User: The target is a blue (type 1) copper domain-containing protein from unclassified Gemmatimonadota.

Target sequence: MPLHLKRFAPWFHGAGRTSVPPAAVAGVAADVRMAIYKFGTDSVTIAAGQAVRWINDDPVEHTVTFDGTEGGSPVLPHNGTFIHRFDKPGRYTYHCTPHPFMKGVVIVK

Starting nanobody, numbered sequentially along the chain: QVQLQESGGGLVQAGGSLRLSCAASGSVSVLTIVTWYRQAPGKQREWVATMLSDGETYYASSVEGRFTLSRDNAKNTVYLQMNSLKPEDTAVYYCNLVQDKKYYWGQGTQVTVSS

The two are predicted to dock like this:
Amino acid sequence: MPLHLKRFAPWFHGAGRTSVPPAAVAGVAADVRMAIYKFGTDSVTIAAGQAVRWINDDPVEHTVTFDGTEGGSPVLPHNGTFIHRFDKPGRYTYHCTPHPFMKGVVIVK
Amino acid sequence: QVQLQESGGGLVQAGGSLRLSCAASGSVSVLTIVTWYRQAPGKQREWVATMLSDGETYYASSVEGRFTLSRDNAKNTVYLQMNSLKPEDTAVYYCNLVQDKKYYWGQGTQVTVSS
Repeated sequence: MPLHLKRFAPWFHGAGRTSVPPAAVAGVAADVRMAIYKFGTDSVTIAAGQAVRWINDDPVEHTVTFDGTEGGSPVLPHNGTFIHRFDKPGRYTYHCTPHPFMKGVVIVK
Repeated sequence: QVQLQESGGGLVQAGGSLRLSCAASGSVSVLTIVTWYRQAPGKQREWVATMLSDGETYYASSVEGRFTLSRDNAKNTVYLQMNSLKPEDTAVYYCNLVQDKKYYWGQGTQVTVSS
């Protein structure tokens, strides 16, 4: 049962901790923070060719999983980030796979 | 400081029911998020259900329709009613409480569903 013990040890490090936003990345038009089981800005609008950056502030794992064919992020640990560029105008809905009630949308004009 | 205690686990035959409790003590506020996770031997931790601070509830597809969250605010306790239990529900169940952007975990309670 080593995986069981290892997987539950990390929860002790979440108390009292603060997160500092990562520095701005060129070409990123919006930051979406995942915190308290939510996408913090659950609707963002960008121009085609621009990117969105997701940042996981939670001590539990999250993903950005697109509902269409765009794919998504790997599992993002605490402070994990994912950047995705959107080249075509459209409405791109997404969710968190481990927590499917977490939903968001990127609107690309 | 918040302390969590899960209870209500045990051995039950398939098709049976159990009610798990997640009781919070200490400096508990009224607007908390409570989530149940489970982990079977050799498997990754799996999300089961969440009650948001406004009372909205969400369930994993594998348990929806069989499991129900409820809350007793006077006792600072959230319940997970588990009906129509299957051997696949066998796991250690953990509750997680989020208060003031801090995460608290209980020690877990074993649920074993025999065929």

Reply: The structures and binding effects here are all computed estimates that would need testing by experiment.

User: In the first round, the binder gets tyrosine in place of both Thr50 and Asn96. Describe how it binds compared with the starting design, our reference.

Reply: It is predicted to bind far more weakly. In the reference, Thr50 in CDR2 rests against target Phe101, and Asn96 in CDR3 hydrogen-bonds to target Tyr37. The variant has no reliable placement on the target. Either new ring could crowd the interface.

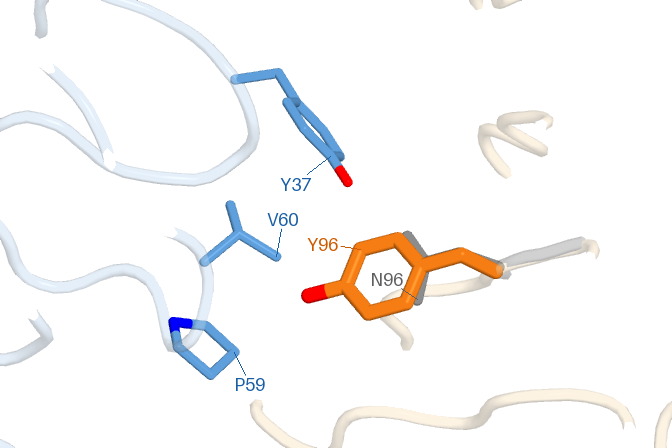
Tyrosine in place of Asn96, overlaid on the earlier pose near target Tyr37, Pro59 and Val60, with the old side chain gray, the new one orange and target residues blue. These views use one predicted model apiece and draw its polar contacts as dashes; the text counts only contacts that most of the models share.

User: With tyrosine in place of Asn96 and leucine in place of Val98, would binding suffer?

Reply: Yes, predicted binding suffers badly. Val98, also in CDR3, normally lies against target Ile36 and Tyr37, but this variant finds no convincing pose. Both rounds share Tyr96, which casts suspicion on it without isolating its effect.

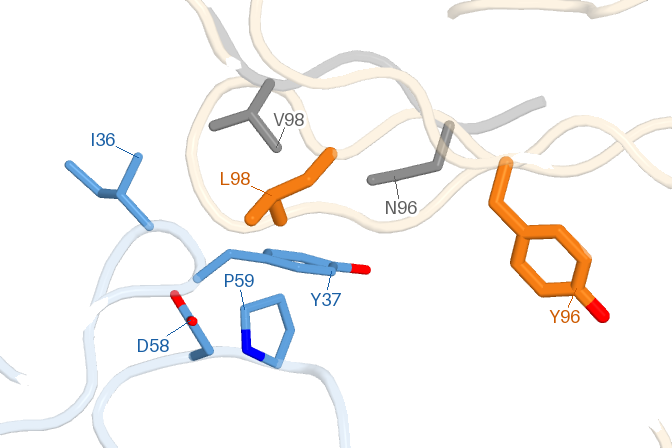
Leucine in place of Val98 and tyrosine in place of Asn96, with target Ile36, Tyr37, Asp58 and Pro59.

User: Tell me whether phenylalanine in place of Leu52, with asparagine in place of Tyr58, affects binding.

Reply: It seems to: modelled binding weakens sharply. Both positions are in CDR2, where Leu52 only grazes target Phe101 and Tyr58 packs against it. No dependable pose emerges. Trading an aromatic ring for a small amide may be costly, though the two replacements can't be separated here.

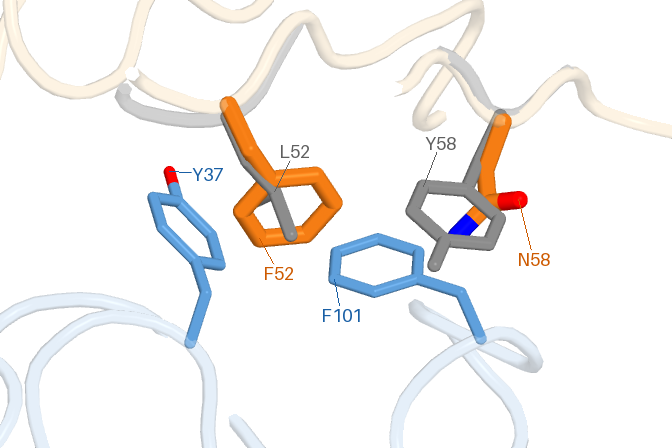
Asparagine in place of Tyr58 and phenylalanine in place of Leu52, overlaid on the earlier pose near target Tyr37 and Phe101.

User: Would aspartate in place of Thr32 make binding weaker or stronger?

Reply: Probably neither; the predictions are roughly equal. This CDR1 position makes no lasting target contact with either side chain, which may be why it tolerates a charge. The binder shifts and its Tyr103 reaches target Ile36, to no clear benefit. The reference stays.

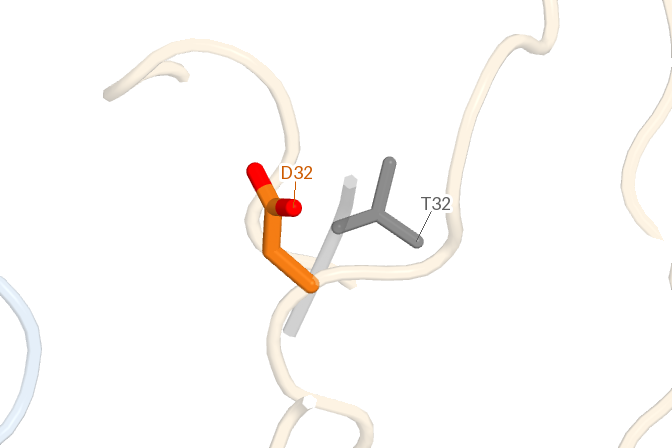
Aspartate in place of Thr32, with no target residue near enough to draw.

User: With tryptophan in place of Val98, is binding tightened or loosened?

Reply: Greatly loosened, by the look of the prediction. Valine fits against target Ile36 and Tyr37, whereas the tryptophan variant has no trustworthy pose. Both side chains are hydrophobic, so the likely problem is too little room for a double ring.

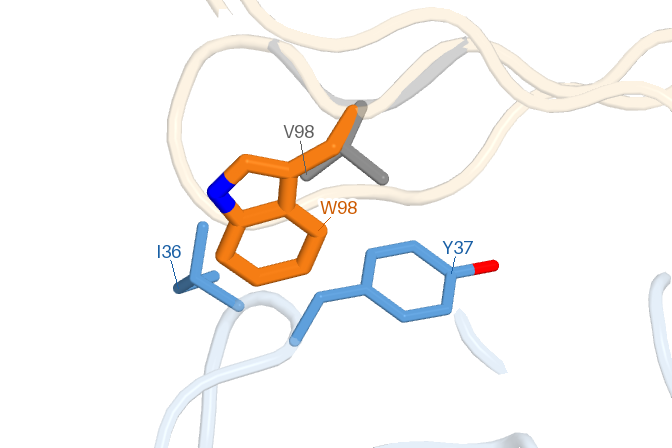
Tryptophan in place of Val98, overlaid on the earlier pose near target Ile36 and Tyr37.

User: Comment on whether arginine in place of Lys101 favours or disfavours binding.

Reply: It is predicted to do neither. The pose moves, but arginine leans on target Ile36 just as lysine does at this CDR3 position. Both offer a long, flexible chain with a positive tip. The reference keeps lysine.

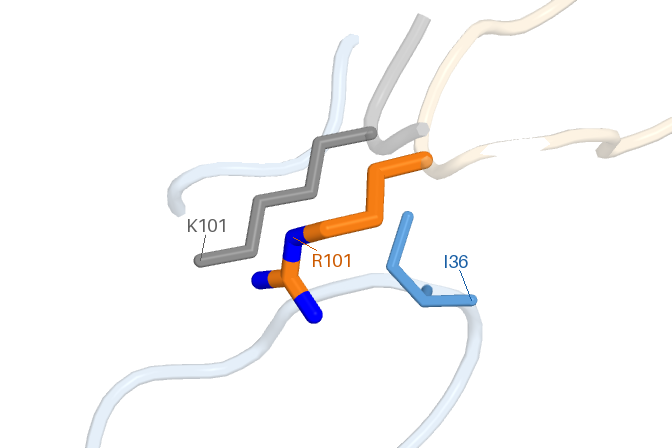
Arginine in place of Lys101, beside target Ile36.

User: Describe how the variant with asparagine in place of Thr50 binds.

Reply: It is expected to bind much more weakly than the reference. Threonine touches target Phe101, and with asparagine the complex can't be placed with confidence. Threonine's compact shape and methyl group plausibly suit that ring better than a polar amide does.

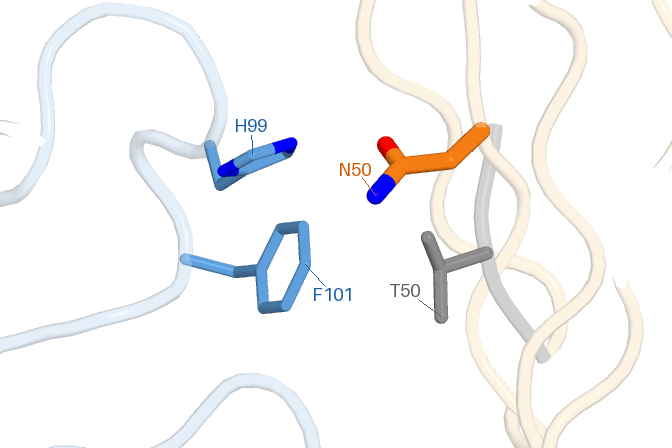
Asparagine in place of Thr50, near target His99 and Phe101.

User: With asparagine in place of Leu52 and leucine in place of Lys101, would binding suffer?

Reply: Yes, severely, according to the prediction. The originals meet target Phe101 and Ile36 respectively, and the variant has no well-defined pose. One replacement puts a polar group by a hydrophobic ring and the other removes a charge. Either could be responsible.

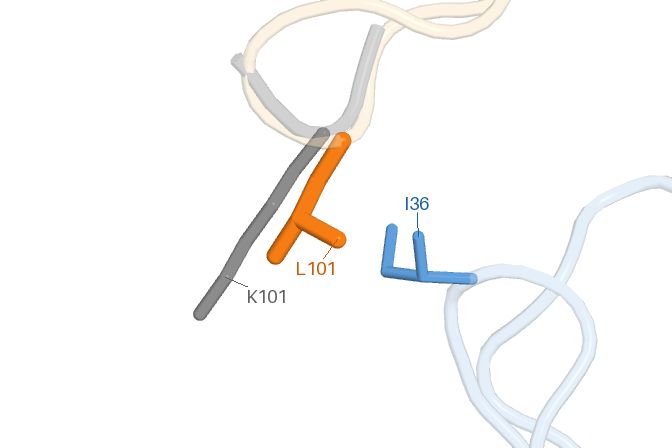
Leucine in place of Lys101, overlaid on the earlier pose near target Ile36.

User: Tell me whether glycine in place of Thr35, with phenylalanine in place of Tyr58, affects binding.

Reply: It seems to: computed binding weakens greatly, leaving no credible pose. Thr35 in CDR1 normally supports target Tyr37, and glycine has no side chain to do so. Phenylalanine retains the ring that faces target Phe101, so glycine is the likelier cause, though this round can't establish that.

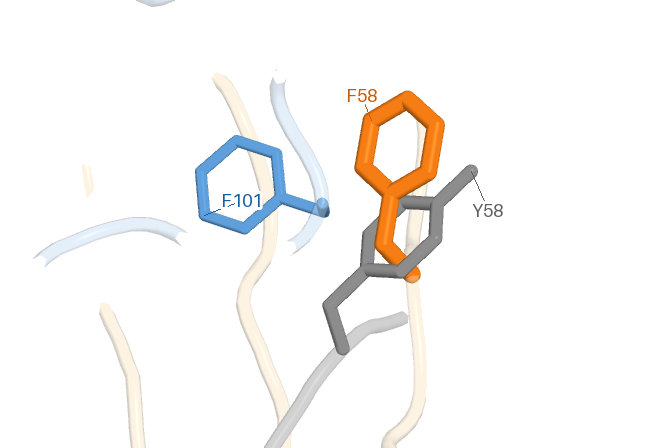
Phenylalanine in place of Tyr58, beside target Phe101.

User: Would phenylalanine in place of Leu52, with arginine in place of Lys101, bind weaker or stronger?

Reply: Stronger, the prediction says. Phe52 packs against target Phe101, which leucine scarcely reached, while Arg101 only brushes target Ala35 and Ile36. Arginine alone made no difference, so the new aromatic contact probably supplies the gain. That also points to Asn58 as the trouble in round three. Both replacements enter the reference.

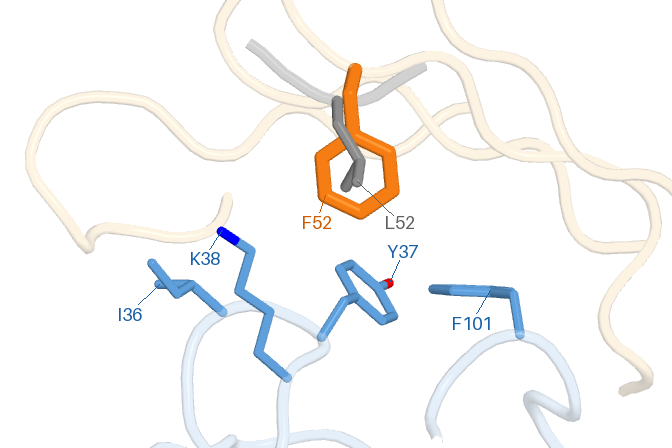
Phenylalanine in place of Leu52, with target Ile36, Tyr37, Lys38 and Phe101.

User: With lysine in place of Thr57 and tryptophan in place of Tyr103, is binding tightened or loosened?

Reply: Tightened, by the look of the model. Tyr103 in CDR3 lies against target Tyr37, Asp58 and Pro59, hydrogen-bonding to the aspartate. Tryptophan gives up that bond but covers the same residues plus target Ile36 and Val60. The pose shifts, settling binder Arg101 against Ile36. Position 57 in CDR2 has no stable contact before or after, so broader packing is the likely explanation, though it isn't isolated. Both are carried forward.

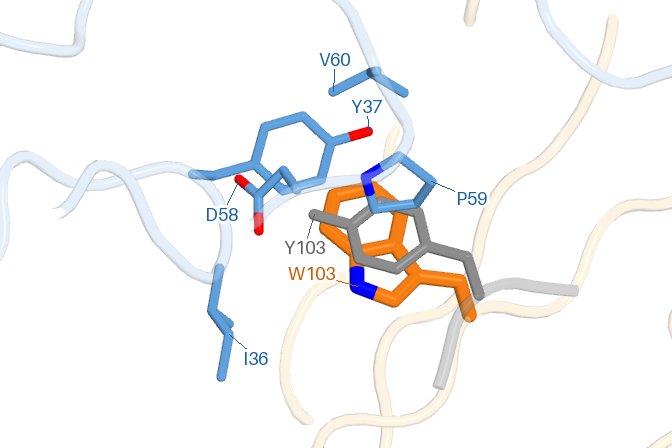
Tryptophan in place of Tyr103, with target Ile36, Tyr37, Asp58, Pro59 and Val60.

User: Comment on whether tyrosine in place of Thr35, with asparagine in place of Trp103, favours or disfavours binding.

Reply: It strongly disfavours predicted binding, and no firm pose remains. Tyrosine may be too bulky where Thr35 meets target Tyr37, and asparagine is too small to span the patch under Trp103. Their effects can't be told apart.

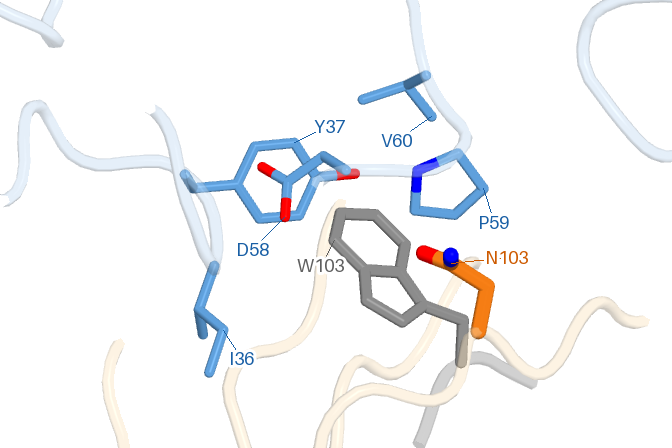
Asparagine in place of Trp103, overlaid on the earlier pose near target Ile36, Tyr37, Asp58, Pro59 and Val60.

User: Describe how the variant with isoleucine in place of Tyr58 and leucine in place of Trp103 binds.

Reply: It is modelled as binding far more weakly than the reference, with no reliable pose. It lacks both the ring against target Phe101 and the one across target Tyr37, Pro59 and Val60. Being hydrophobic apparently isn't enough in at least one of these places.

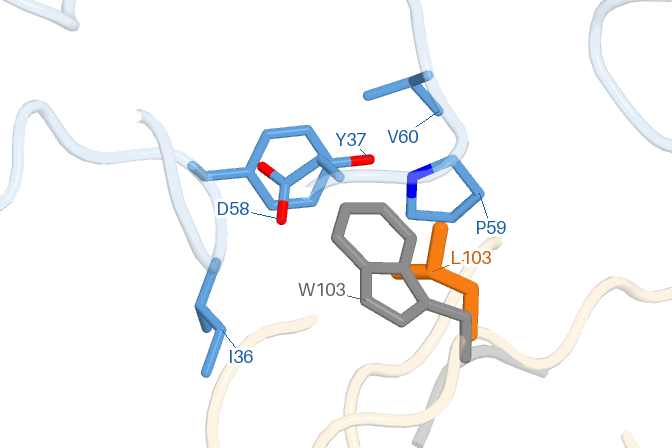
Leucine in place of Trp103, overlaid on the earlier pose near target Ile36, Tyr37, Asp58, Pro59 and Val60.

User: With valine in place of Ile33, would binding suffer?

Reply: No, predicted binding actually improves. Isoleucine at this CDR1 position touches target Ile36 and Tyr37, while valine keeps only Tyr37. The pose shifts, and binder Val98 loses its contact with that tyrosine. Those losses don't explain the gain, though a smaller side chain may let the binder seat better. Val33 joins the reference.

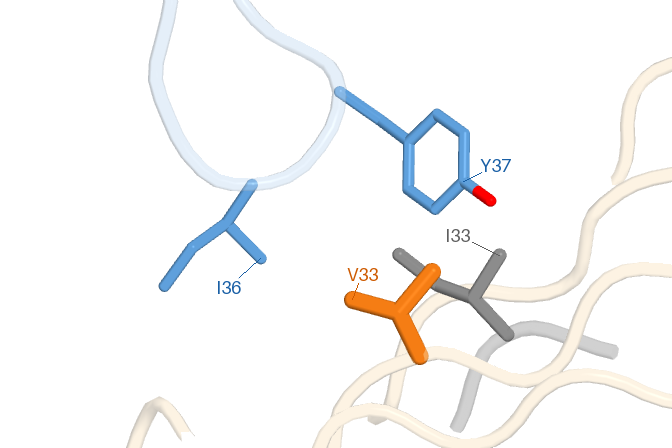
Valine in place of Ile33, near target Ile36 and Tyr37.

User: Tell me whether valine in place of Phe52 affects binding.

Reply: It seems to: binding weakens in the prediction. In the current reference, Phe52 reaches target Tyr37, Lys38 and Phe101, while valine holds on to none of them. This single replacement supports the idea that a large ring bridges a gap here. Phe52 stays.

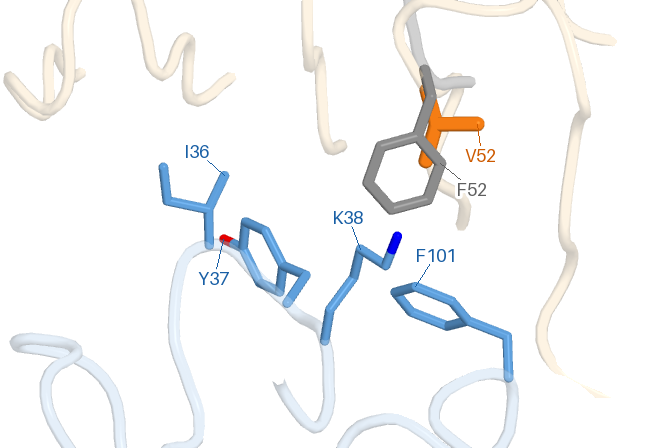
Valine in place of Phe52, with target Ile36, Tyr37, Lys38 and Phe101.

User: Would phenylalanine in place of Tyr58, on its own, bind weaker or stronger?

Reply: Probably neither; computed binding is about equal. Either ring sits against target Phe101, so the hydroxyl looks dispensable. This strengthens the case against Gly35 in round nine, although the surrounding design has since changed. The reference keeps tyrosine.

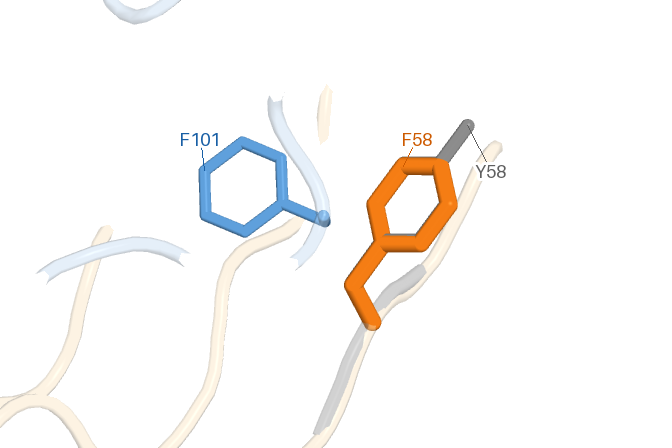
Phenylalanine in place of Tyr58, next to target Phe101.

User: With threonine in place of Tyr58, is binding tightened or loosened?

Reply: Much loosened, going by the prediction. Threonine still touches target Phe101, so the contacts alone don't account for the drop. A broad aromatic face probably matters, which fits phenylalanine being tolerated and the asparagine and isoleucine variants faring poorly.

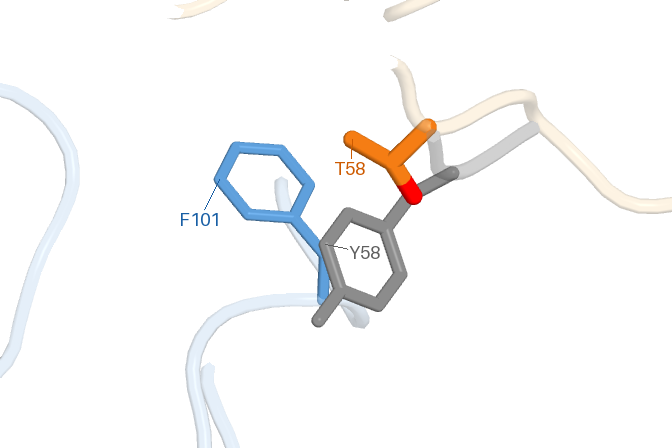
Threonine in place of Tyr58, beside target Phe101.

User: Comment on whether phenylalanine in place of Val33, with glutamate in place of Phe52, favours or disfavours binding.

Reply: It disfavours predicted binding. The pose shifts, and Phe33 touches target Ile36 and Lys38 as well as the Tyr37 that valine meets. Glu52 forms a salt bridge with target Lys38 but loses the packing on target Tyr37 and Phe101. The charge pair may not repay that loss, or Phe33 may be too large. Neither replacement is kept.

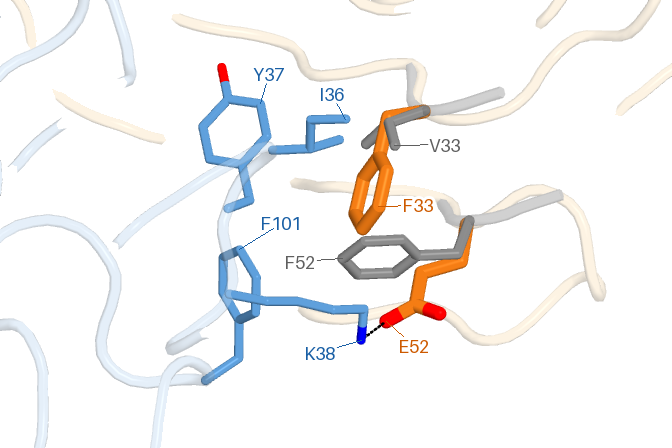
Phenylalanine in place of Val33 and glutamate in place of Phe52, with target Ile36, Tyr37, Lys38 and Phe101.

User: Which design is best overall?

Reply: The reference from round fourteen, carrying Val33, Phe52, Lys57, Arg101 and Trp103. It is predicted to bind far better than the starting design, with a confidently modelled interface.

Its sequence: QVQLQESGGGLVQAGGSLRLSCAASGSVSVLTVVTWYRQAPGKQREWVATMFSDGEKYYASSVEGRFTLSRDNAKNTVYLQMNSLKPEDTAVYYCNLVQDRKWYWGQGTQVTVSS

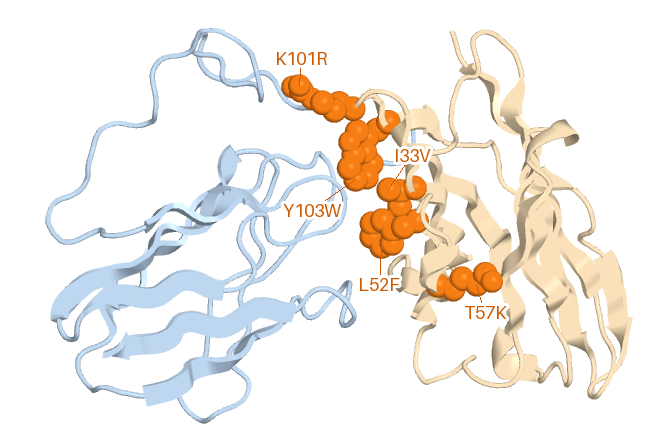
The whole final complex, with the target pale blue, the binder pale orange and side chains that differ from the start as orange spheres.

User: What does this target want from a binder?

Reply: The predictions favour aromatic cover for its loops, with compact side chains in between. Around target Phe101, that means phenylalanine at binder position 52, tyrosine or phenylalanine at 58, and threonine at 50. Tryptophan at 103 appears well suited to the patch formed by target Tyr37, Asp58, Pro59 and Val60.

Target Tyr37 is a hub, met by binder Val33 and Thr35 and hydrogen-bonded by Asn96, while binder Val98 rests on neighbouring Ile36. The framework also makes contacts, though no round tests them. The binder's own Tyr37 hydrogen-bonds to target Tyr37 and His99, its Trp47 lies against target His99, Pro100 and Phe101, and its Trp105 meets target Met1, Pro2 and Val60.

Binder position 32 tolerates aspartate, and 101 takes lysine or arginine. The predictions argue against tryptophan at 98, asparagine at 50 and small side chains at 52 or 58. On the weaker evidence of paired replacements, they also discourage bulk at 33, 35, 50 or 96, glycine at 35, shrinking 103, and trading the ring at 52 for a salt bridge.